# Substitutions in a minibinder against an NTF2 family protein

The surface covered by the binder lay where a helix of the target met the edge of a β-sheet, with nonpolar side chains between them and polar ones along the helix. The target was a nuclear transport factor 2 (NTF2) family protein from Acidobacteriaceae, and the binder had 63 residues.

Target: MVAQGAYMSLTAKDTFSQTKSQTTDEAFTRFLNSFGSPDWDTQLIQLMTEDVVMEFPFAPPARPQRLNGKEEVRTYFTELKRLIHIDSVSVVAIHKTTDPDVVIFQAEGKGRAIDTGLPFEPKYVDILTFRDGLLARWQDYWNPLTVLVALGAITLPGPQA

Starting binder: MKFVINRAVLKFLRDRYSGDPDLERRFDRLVDELLDEFRRSGRDDDSEAIFDALQAIMRRLES

Computed backbone of the complex, before any changes:
Amino acid sequence: MVAQGAYMSLTAKDTFSQTKSQTTDEAFTRFLNSFGSPDWDTQLIQLMTEDVVMEFPFAPPARPQRLNGKEEVRTYFTELKRLIHIDSVSVVAIHKTTDPDVVIFQAEGKGRAIDTGLPFEPKYVDILTFRDGLLARWQDYWNPLTVLVALGAITLPGPQA
Amino acid sequence: MKFVINRAVLKFLRDRYSGDPDLERRFDRLVDELLDEFRRSGRDDDSEAIFDALQAIMRRLES
Repeated sequence: MVAQGAYMSLTAKDTFSQTKSQTTDEAFTRFLNSFGSPDWDTQLIQLMTEDVVMEFPFAPPARPQRLNGKEEVRTYFTELKRLIHIDSVSVVAIHKTTDPDVVIFQAEGKGRAIDTGLPFEPKYVDILTFRDGLLARWQDYWNPLTVLVALGAITLPGPQA
Repeated sequence: MKFVINRAVLKFLRDRYSGDPDLERRFDRLVDELLDEFRRSGRDDDSEAIFDALQAIMRRLES
């Protein structure tokens, strides 16, 4: 009967892990769906915990490095909309991790910087951490060279005509 | 802003039914029919409507 005790423990663990993974999958599905809405920023904020943290590990010194709480995120999205017009977002890959609360995805954007008219076509790796079906942490790895070129802060050598 | 619903997103949704060949086949059939309908009506970039319909399919499969 030792096997019965081990079976009961494994069954309960498997059920809990699968249910928690389903809760995160549903939250991530709502996260993705937000980008298809004209009010994507409001929808994303509604999916966040009150103490949400956003981080930008590759952001240059003049840009936000970390945002704490929904109000700082709301301010950031408002400023982003003044700087960048986003035409589309595409998910390249989704990676579930061994932590059922953590999802990694790769994405690409297409758009332009409003003030310069230059292409804004970032590539992202994003690490999302969920808590109780809400987004608690968002680590947004974007390429600072792409942003600085689009904003006209720097010019990079390219093919010459 | 447009959100592109592509193979990566569809695979993520499909993987919920991994290990159940009947649900996988039903998901694939219903999703193909849905995407064909949106494509024929010129609405293949209406990601909000497509995502709503995908969620409706999933609710039916899971009921």

The binder's N-terminal segment paired with the target's strand at Asp87 and Val89, while its first and third helices lay against the target's helix around Thr29. All structures and binding effects described here were computed, not measured. Each mutant was compared with its parent, the best design up to that point.

## 1. F3L/E48H

With F3L/E48H, the binder was predicted to hold the target more firmly. Leu3 kept the old phenylalanine's contacts with the target's Leu32 and Phe35 but no longer reached Val89 or Val91. Glu48 had only grazed the target, whereas His48 rested on its Gly36. A ring may suit the exposed backbone of a glycine, although either substitution could have supplied the gain. Both were carried forward.

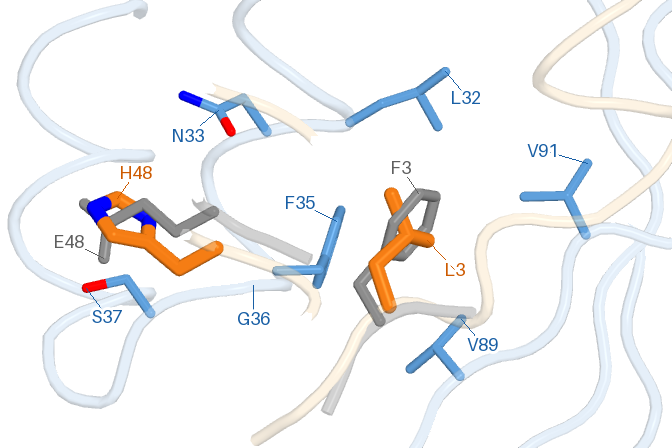
F3L/E48H, with old side chains gray and new ones orange, beside target residues in blue, including Leu32, Phe35 and Gly36. In every panel, a dashed line is a polar contact in that particular model; the description keeps to bonds found in a majority of the models.

## 2. M1F/V4I/F51L

With the parent as the baseline, M1F/V4I/F51L sharply lowered predicted affinity. Phe1 retained methionine's contacts with the target's Phe35, Trp40, Ile86 and Val89, and added Asp87 and Ser88. Ile4 also reached Ser88, while Leu51 lost the target's Thr29. The larger N-terminal side chains may have fitted poorly despite touching more, but no single cause was isolated. The parent stayed.

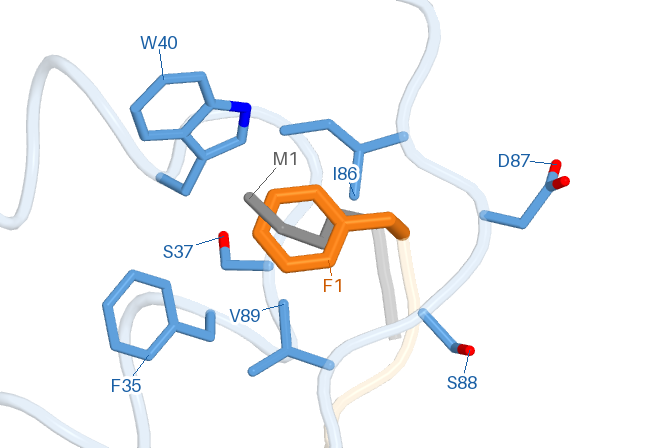
M1F near the target's Phe35, Trp40, Ile86 and Val89.

## 3. S47P

Predicted affinity after S47P was greatly reduced. Ser47, in the binder's third helix, had just brushed the target's Gly36, and proline made no lasting contact. So small a loss hardly explained the result; proline may have disturbed the local backbone. It was discarded.

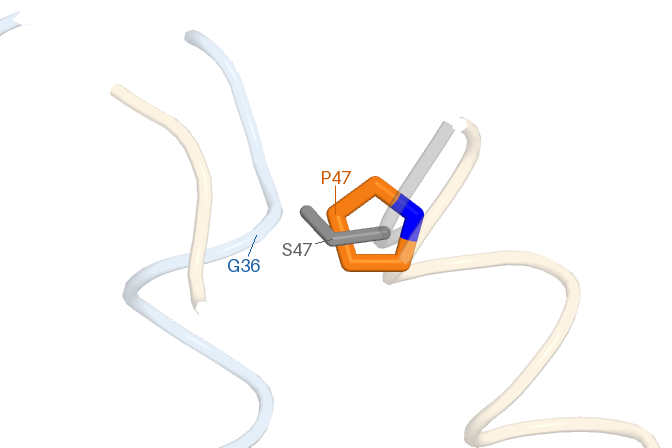
S47P beside the target's Gly36.

## 4. K2R/A8P/F51L

With K2R/A8P/F51L, the binder was expected to grip the target more tightly. Arg2 preserved the backbone hydrogen bonds to the target's Asp87 and Val89 and added packing on Ser88. Pro8 extended alanine's contact with Val91 to Val92, plausibly because its nonpolar ring suited these valines. Leu51 matched phenylalanine's contacts with the target's Thr29, Leu32 and Asn33, so F51L, also present in mutant 2, was tolerable in this company. All three entered the parent.

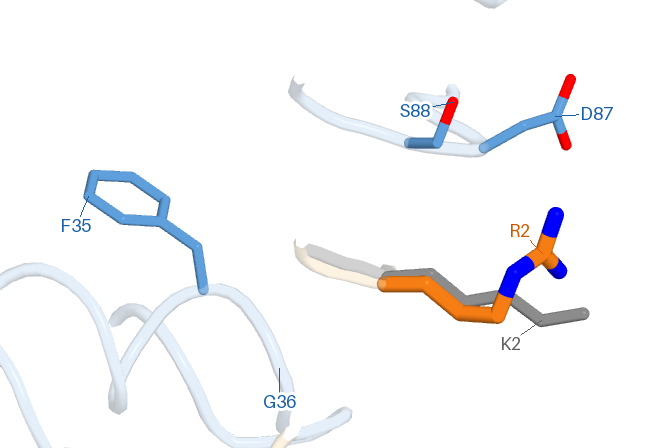
K2R with the target's Asp87 and Ser88.

## 5. V9I/Q55M

Relative to the parent, V9I/Q55M raised modelled affinity. Val9 had packed on the target's Val91; isoleucine, one carbon larger, also reached Leu32, bridging strand and helix. Met55 lay on the target's Thr29 as glutamine had, but without a polar amide. Better nonpolar packing at either position could account for the gain, and both substitutions were kept.

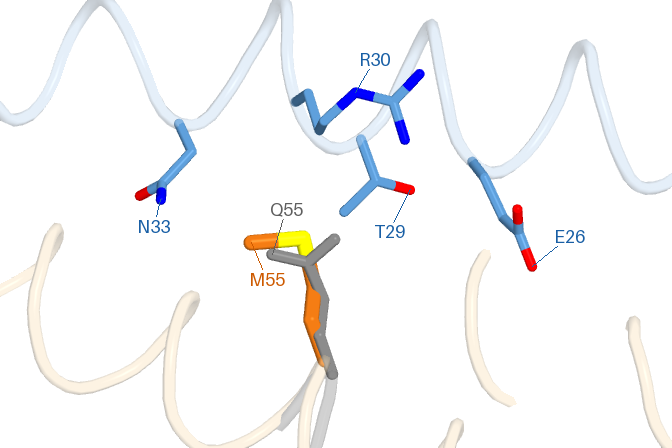
Q55M near the target's Thr29 and Arg30.

## 6. R2E/L13Y/Y17L

Computed affinity after R2E/L13Y/Y17L fell steeply. Glu2 kept arginine's contacts but placed a negative charge near the target's Asp87. Tyr13 packed on the target's Thr29, which leucine had only skimmed in this parent, and hydrogen-bonded to Asn33. Position 17 had no persistent target contact before or after. Meanwhile, the binder's Phe12 lost the target's Lys96, and its His48 lost Asn33 and Ser37, suggesting that the fit had shifted. None was retained.

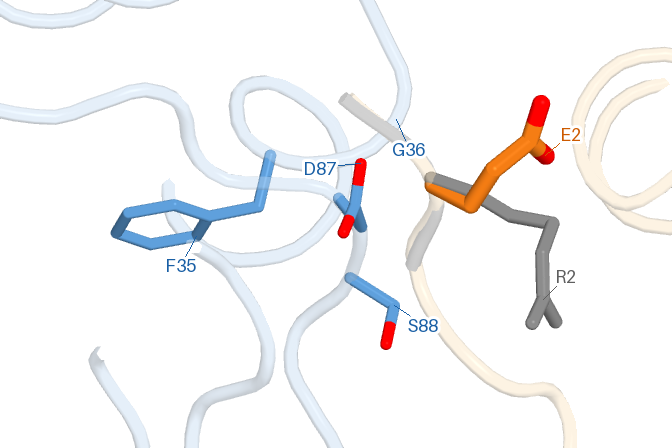
R2E with the target's Asp87 and Ser88.

## 7. D52S

With D52S, the binder was predicted to hold on more strongly. Both aspartate and serine hydrogen-bonded to the target's Asn33, so the contacts alone did not explain the gain. A small neutral hydroxyl probably made the bond at lower cost, since a carboxylate is harder to strip of water. This mutant became the parent.

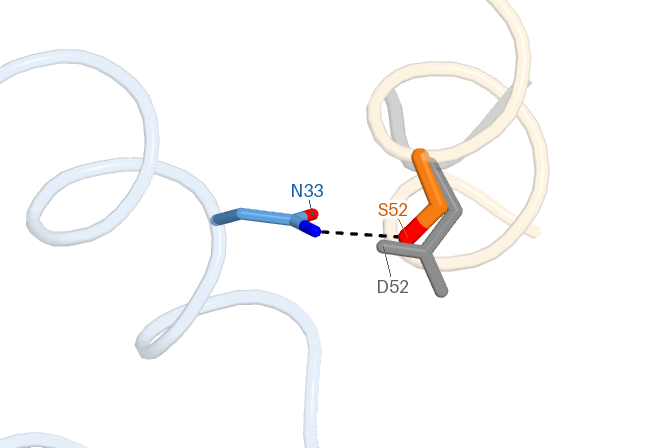
D52S beside the target's Asn33.

## 8. P8R/F12I

Measured against the parent in the model, P8R/F12I greatly lowered affinity. Pro8 had covered the target's Val91 and Val92, and Phe12 had spanned Asp25, Phe28, Ile94 and Lys96. The mutant could not be placed reliably on the target, so its contacts were unknown. Both a charge beside the valines and the loss of a broad aromatic ring were plausible causes. The pair was dropped.

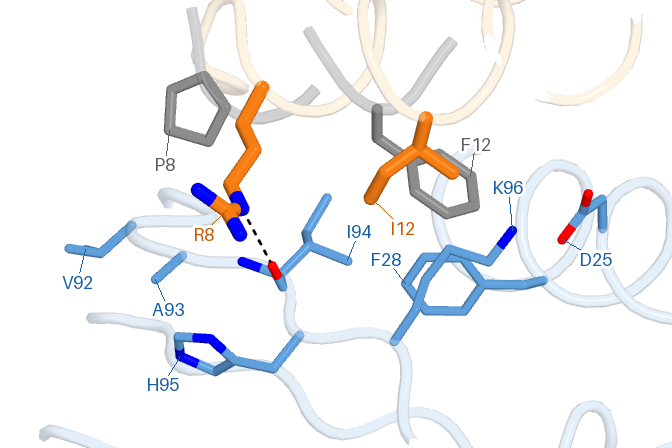
P8R/F12I with the target's Asp25, Phe28, Val92, Ile94 and Lys96.

## 9. S41Q/D45G

Predicted affinity after S41Q/D45G was essentially unchanged. Neither position, in the binder's second helix and the following loop, touched the target consistently in either form, which probably explained the tolerance. The parent was retained.

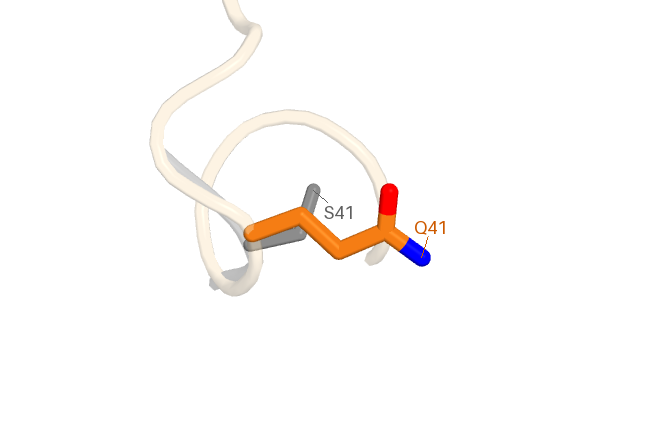
S41Q, with no target residue close enough to be drawn.

## 10. L3I/V4T

With L3I/V4T, the binder was expected to hold the target less firmly. Ile3 packed on the target's Leu32, as leucine had. Thr4 kept valine's backbone bond to Val89 and packing on Ser90, and added a hydrogen bond to that serine. The contacts offered no clear reason for the loss, though a new hydrogen bond can gain little if it merely replaces one to water. Neither substitution was kept.

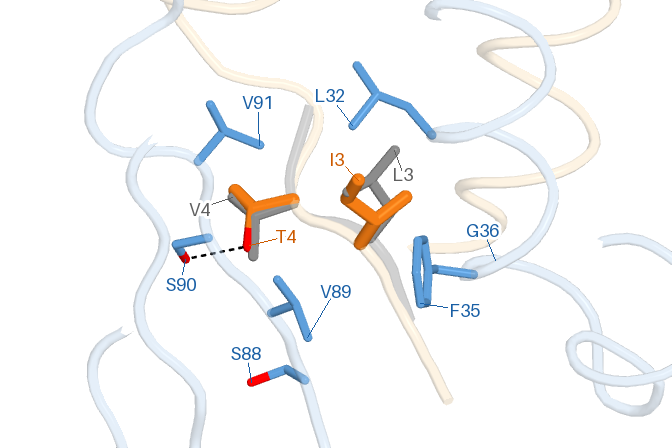
L3I/V4T near the target's Leu32, Val89 and Ser90.

## 11. E62D

Compared with the parent, E62D left computed affinity near baseline. The shorter aspartate lost glutamate's hydrogen bond to the target's Gln22 and remained near the like charge of Glu26. That bond, at the binder's C-terminal end, apparently contributed little. Glu62 stayed.

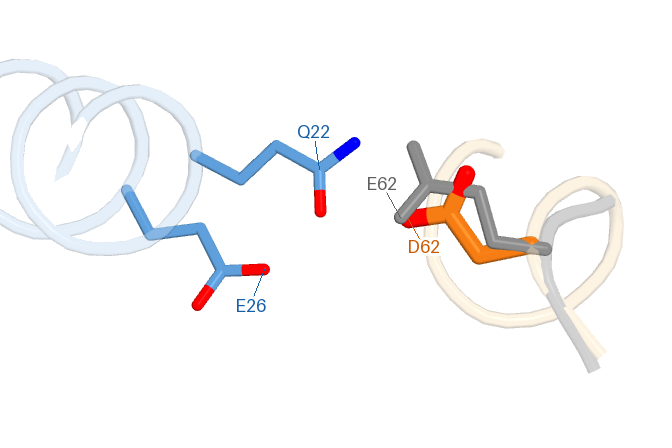
E62D with the target's Gln22 and Glu26.

## 12. S47N

Modelled affinity after S47N dropped markedly. Serine had lightly touched the target's Asn33 and Gly36, whereas asparagine brushed only Asn33. The binder's His48 gained hydrogen bonds to Asn33, and its Arg16 gained one to the backbone of Gln22. Together with S47P, this suggested that serine's small size or hydroxyl mattered for local geometry in a way the contacts did not reveal. Ser47 remained.

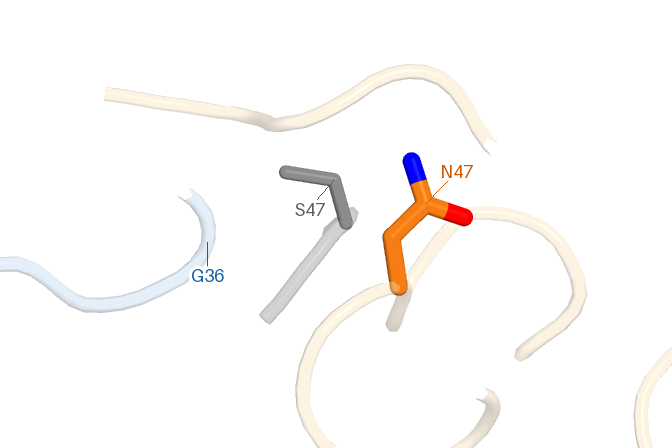
S47N beside the target's Gly36.

## 13. L3I/R16H/M55S

With L3I/R16H/M55S, the binder was predicted to hold the target far more weakly. Ile3 only grazed the target's Leu32 and Val89. His16 kept arginine's contact with Gln22 and added packing and a hydrogen bond at Asp25. Ser55 all but lost methionine's packing on the target's Thr29 and Arg30, and the binder's Leu51 also left Thr29. Thinner nonpolar cover of the target's helix may have outweighed the polar gains. The set was rejected.

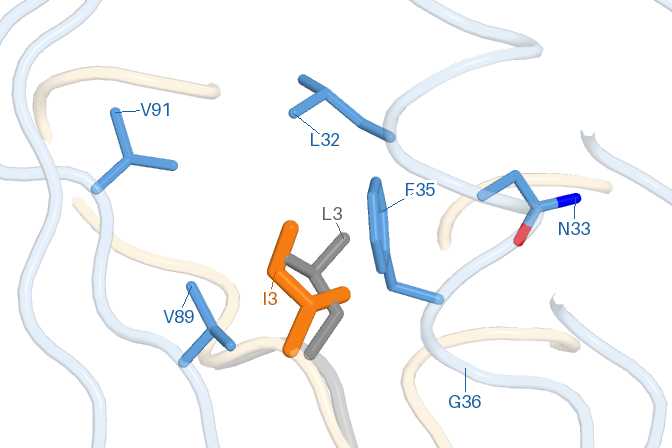
L3I near the target's Leu32 and Val89.

## 14. R16Q/S52D

Taking the parent as the baseline, R16Q/S52D lowered expected affinity substantially. Gln16 packed on the target's Asp25 instead of Gln22, and removed a positive charge from an acidic neighborhood. Asp52 still bonded to the target's Asn33 but undid the gain-producing change of mutant 7, so it probably explained some of the loss. The parent stood.

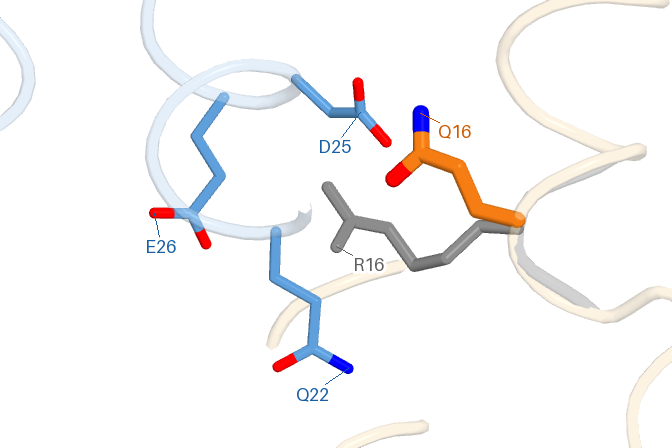
R16Q with the target's Gln22, Asp25 and Glu26.

## 15. F12H/L51I

Predicted affinity after F12H/L51I was reduced. His12 retained the target's Asp25, Phe28 and Ile94, lost Lys96 and hydrogen-bonded to Thr29. Ile51 kept Asn33 but lost Thr29 and Leu32, and the binder's Ile9 also lost Leu32. A more polar ring and a differently branched side chain may each have loosened the nonpolar packing. Neither was carried forward.

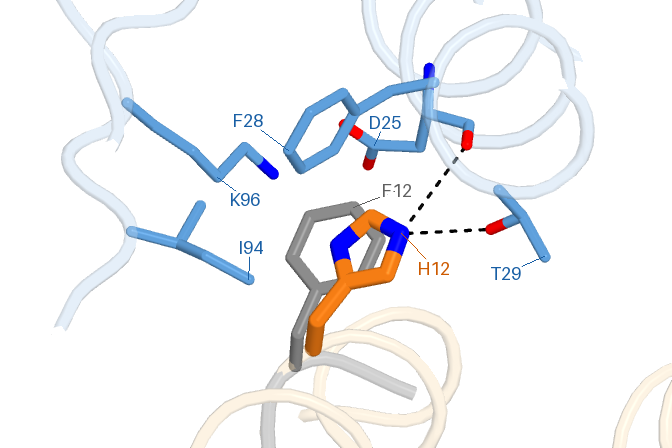
F12H among the target's Asp25, Phe28, Thr29, Ile94 and Lys96.

## 16. N6Y

With N6Y, the binder's modelled hold on the target was much weaker. Asn6 had hydrogen-bonded to the backbone of the target's Val91, whereas tyrosine found no stable contact. The binder's Leu3 and Ile9 both left the target's Leu32, and its Pro8 moved from Val92 to Ile94. The short amide had probably kept this segment aligned with the strand, and it was retained.

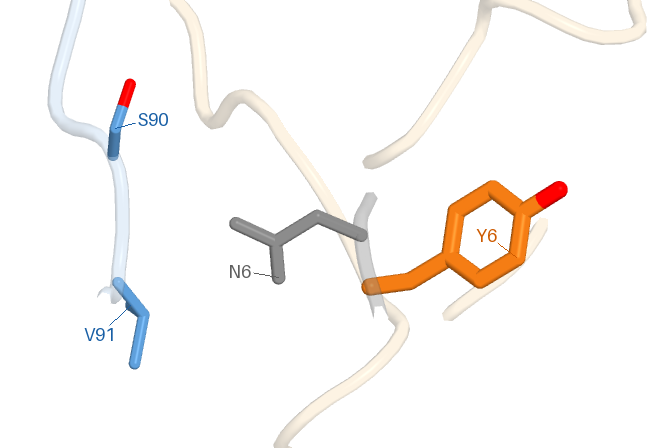
N6Y near the target's Ser90 and Val91.

## 17. R26E/L30R/D32A

Against the parent, R26E/L30R/D32A kept predicted affinity at about baseline. These positions in the binder's second helix made no sustained target contact before or after, which probably explained why even a charge reversal was tolerated. The parent was unchanged.

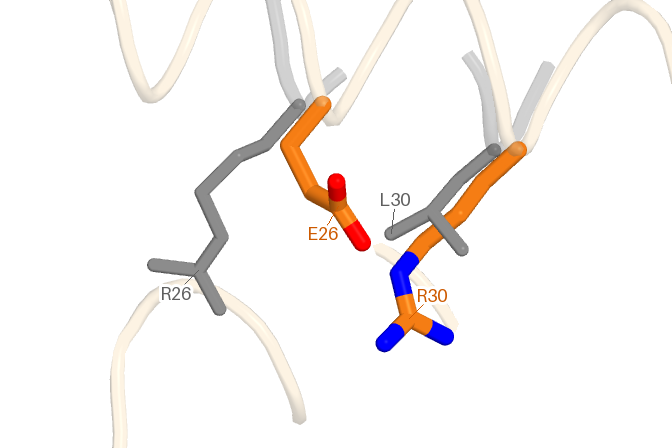
R26E/L30R, with no target residue near enough to appear.

## What this target wants from a binder

The best design was mutant 7, which carried K2R/F3L/A8P/V9I/E48H/F51L/D52S/Q55M. It had a confidently modelled interface and was predicted to bind far better than the starting binder.

Final binder: MRLVINRPILKFLRDRYSGDPDLERRFDRLVDELLDEFRRSGRDDDSHAILSALMAIMRRLES

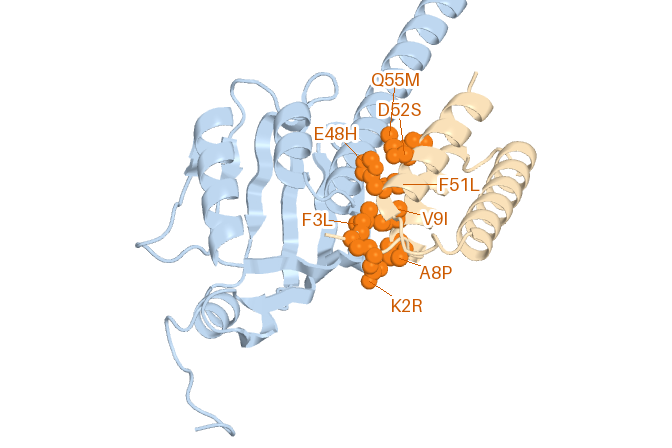
The final complex, with the target pale blue, the binder pale orange and side chains that differ from the start as orange spheres.

Single substitutions gave the clearest evidence. The predictions favored binder Asn6 for bonding to the target's Val91 backbone, serine over aspartate at 52 opposite the target's Asn33, and serine over proline or asparagine at 47.

Less certainly, since these substitutions came in groups, they favored nonpolar cover of the target's helix and strands: Met1 by Phe35 and Trp40, Leu3 and Ile9 on Leu32, Pro8 on Val91 and Val92, aromatic Phe12 across Phe28 and Ile94, and Leu51 and Met55 over Thr29. The binder's Arg2 and Val4 paired with the strand through their backbones, while its Arg16 and His48 met the target's Gln22 and Gly36, respectively.

The predictions argued against bulk at binder position 6, a carboxylate at 52 and, more tentatively, trading nonpolar packing for extra hydrogen bonds. The changes tried away from the interface offered no predicted benefit.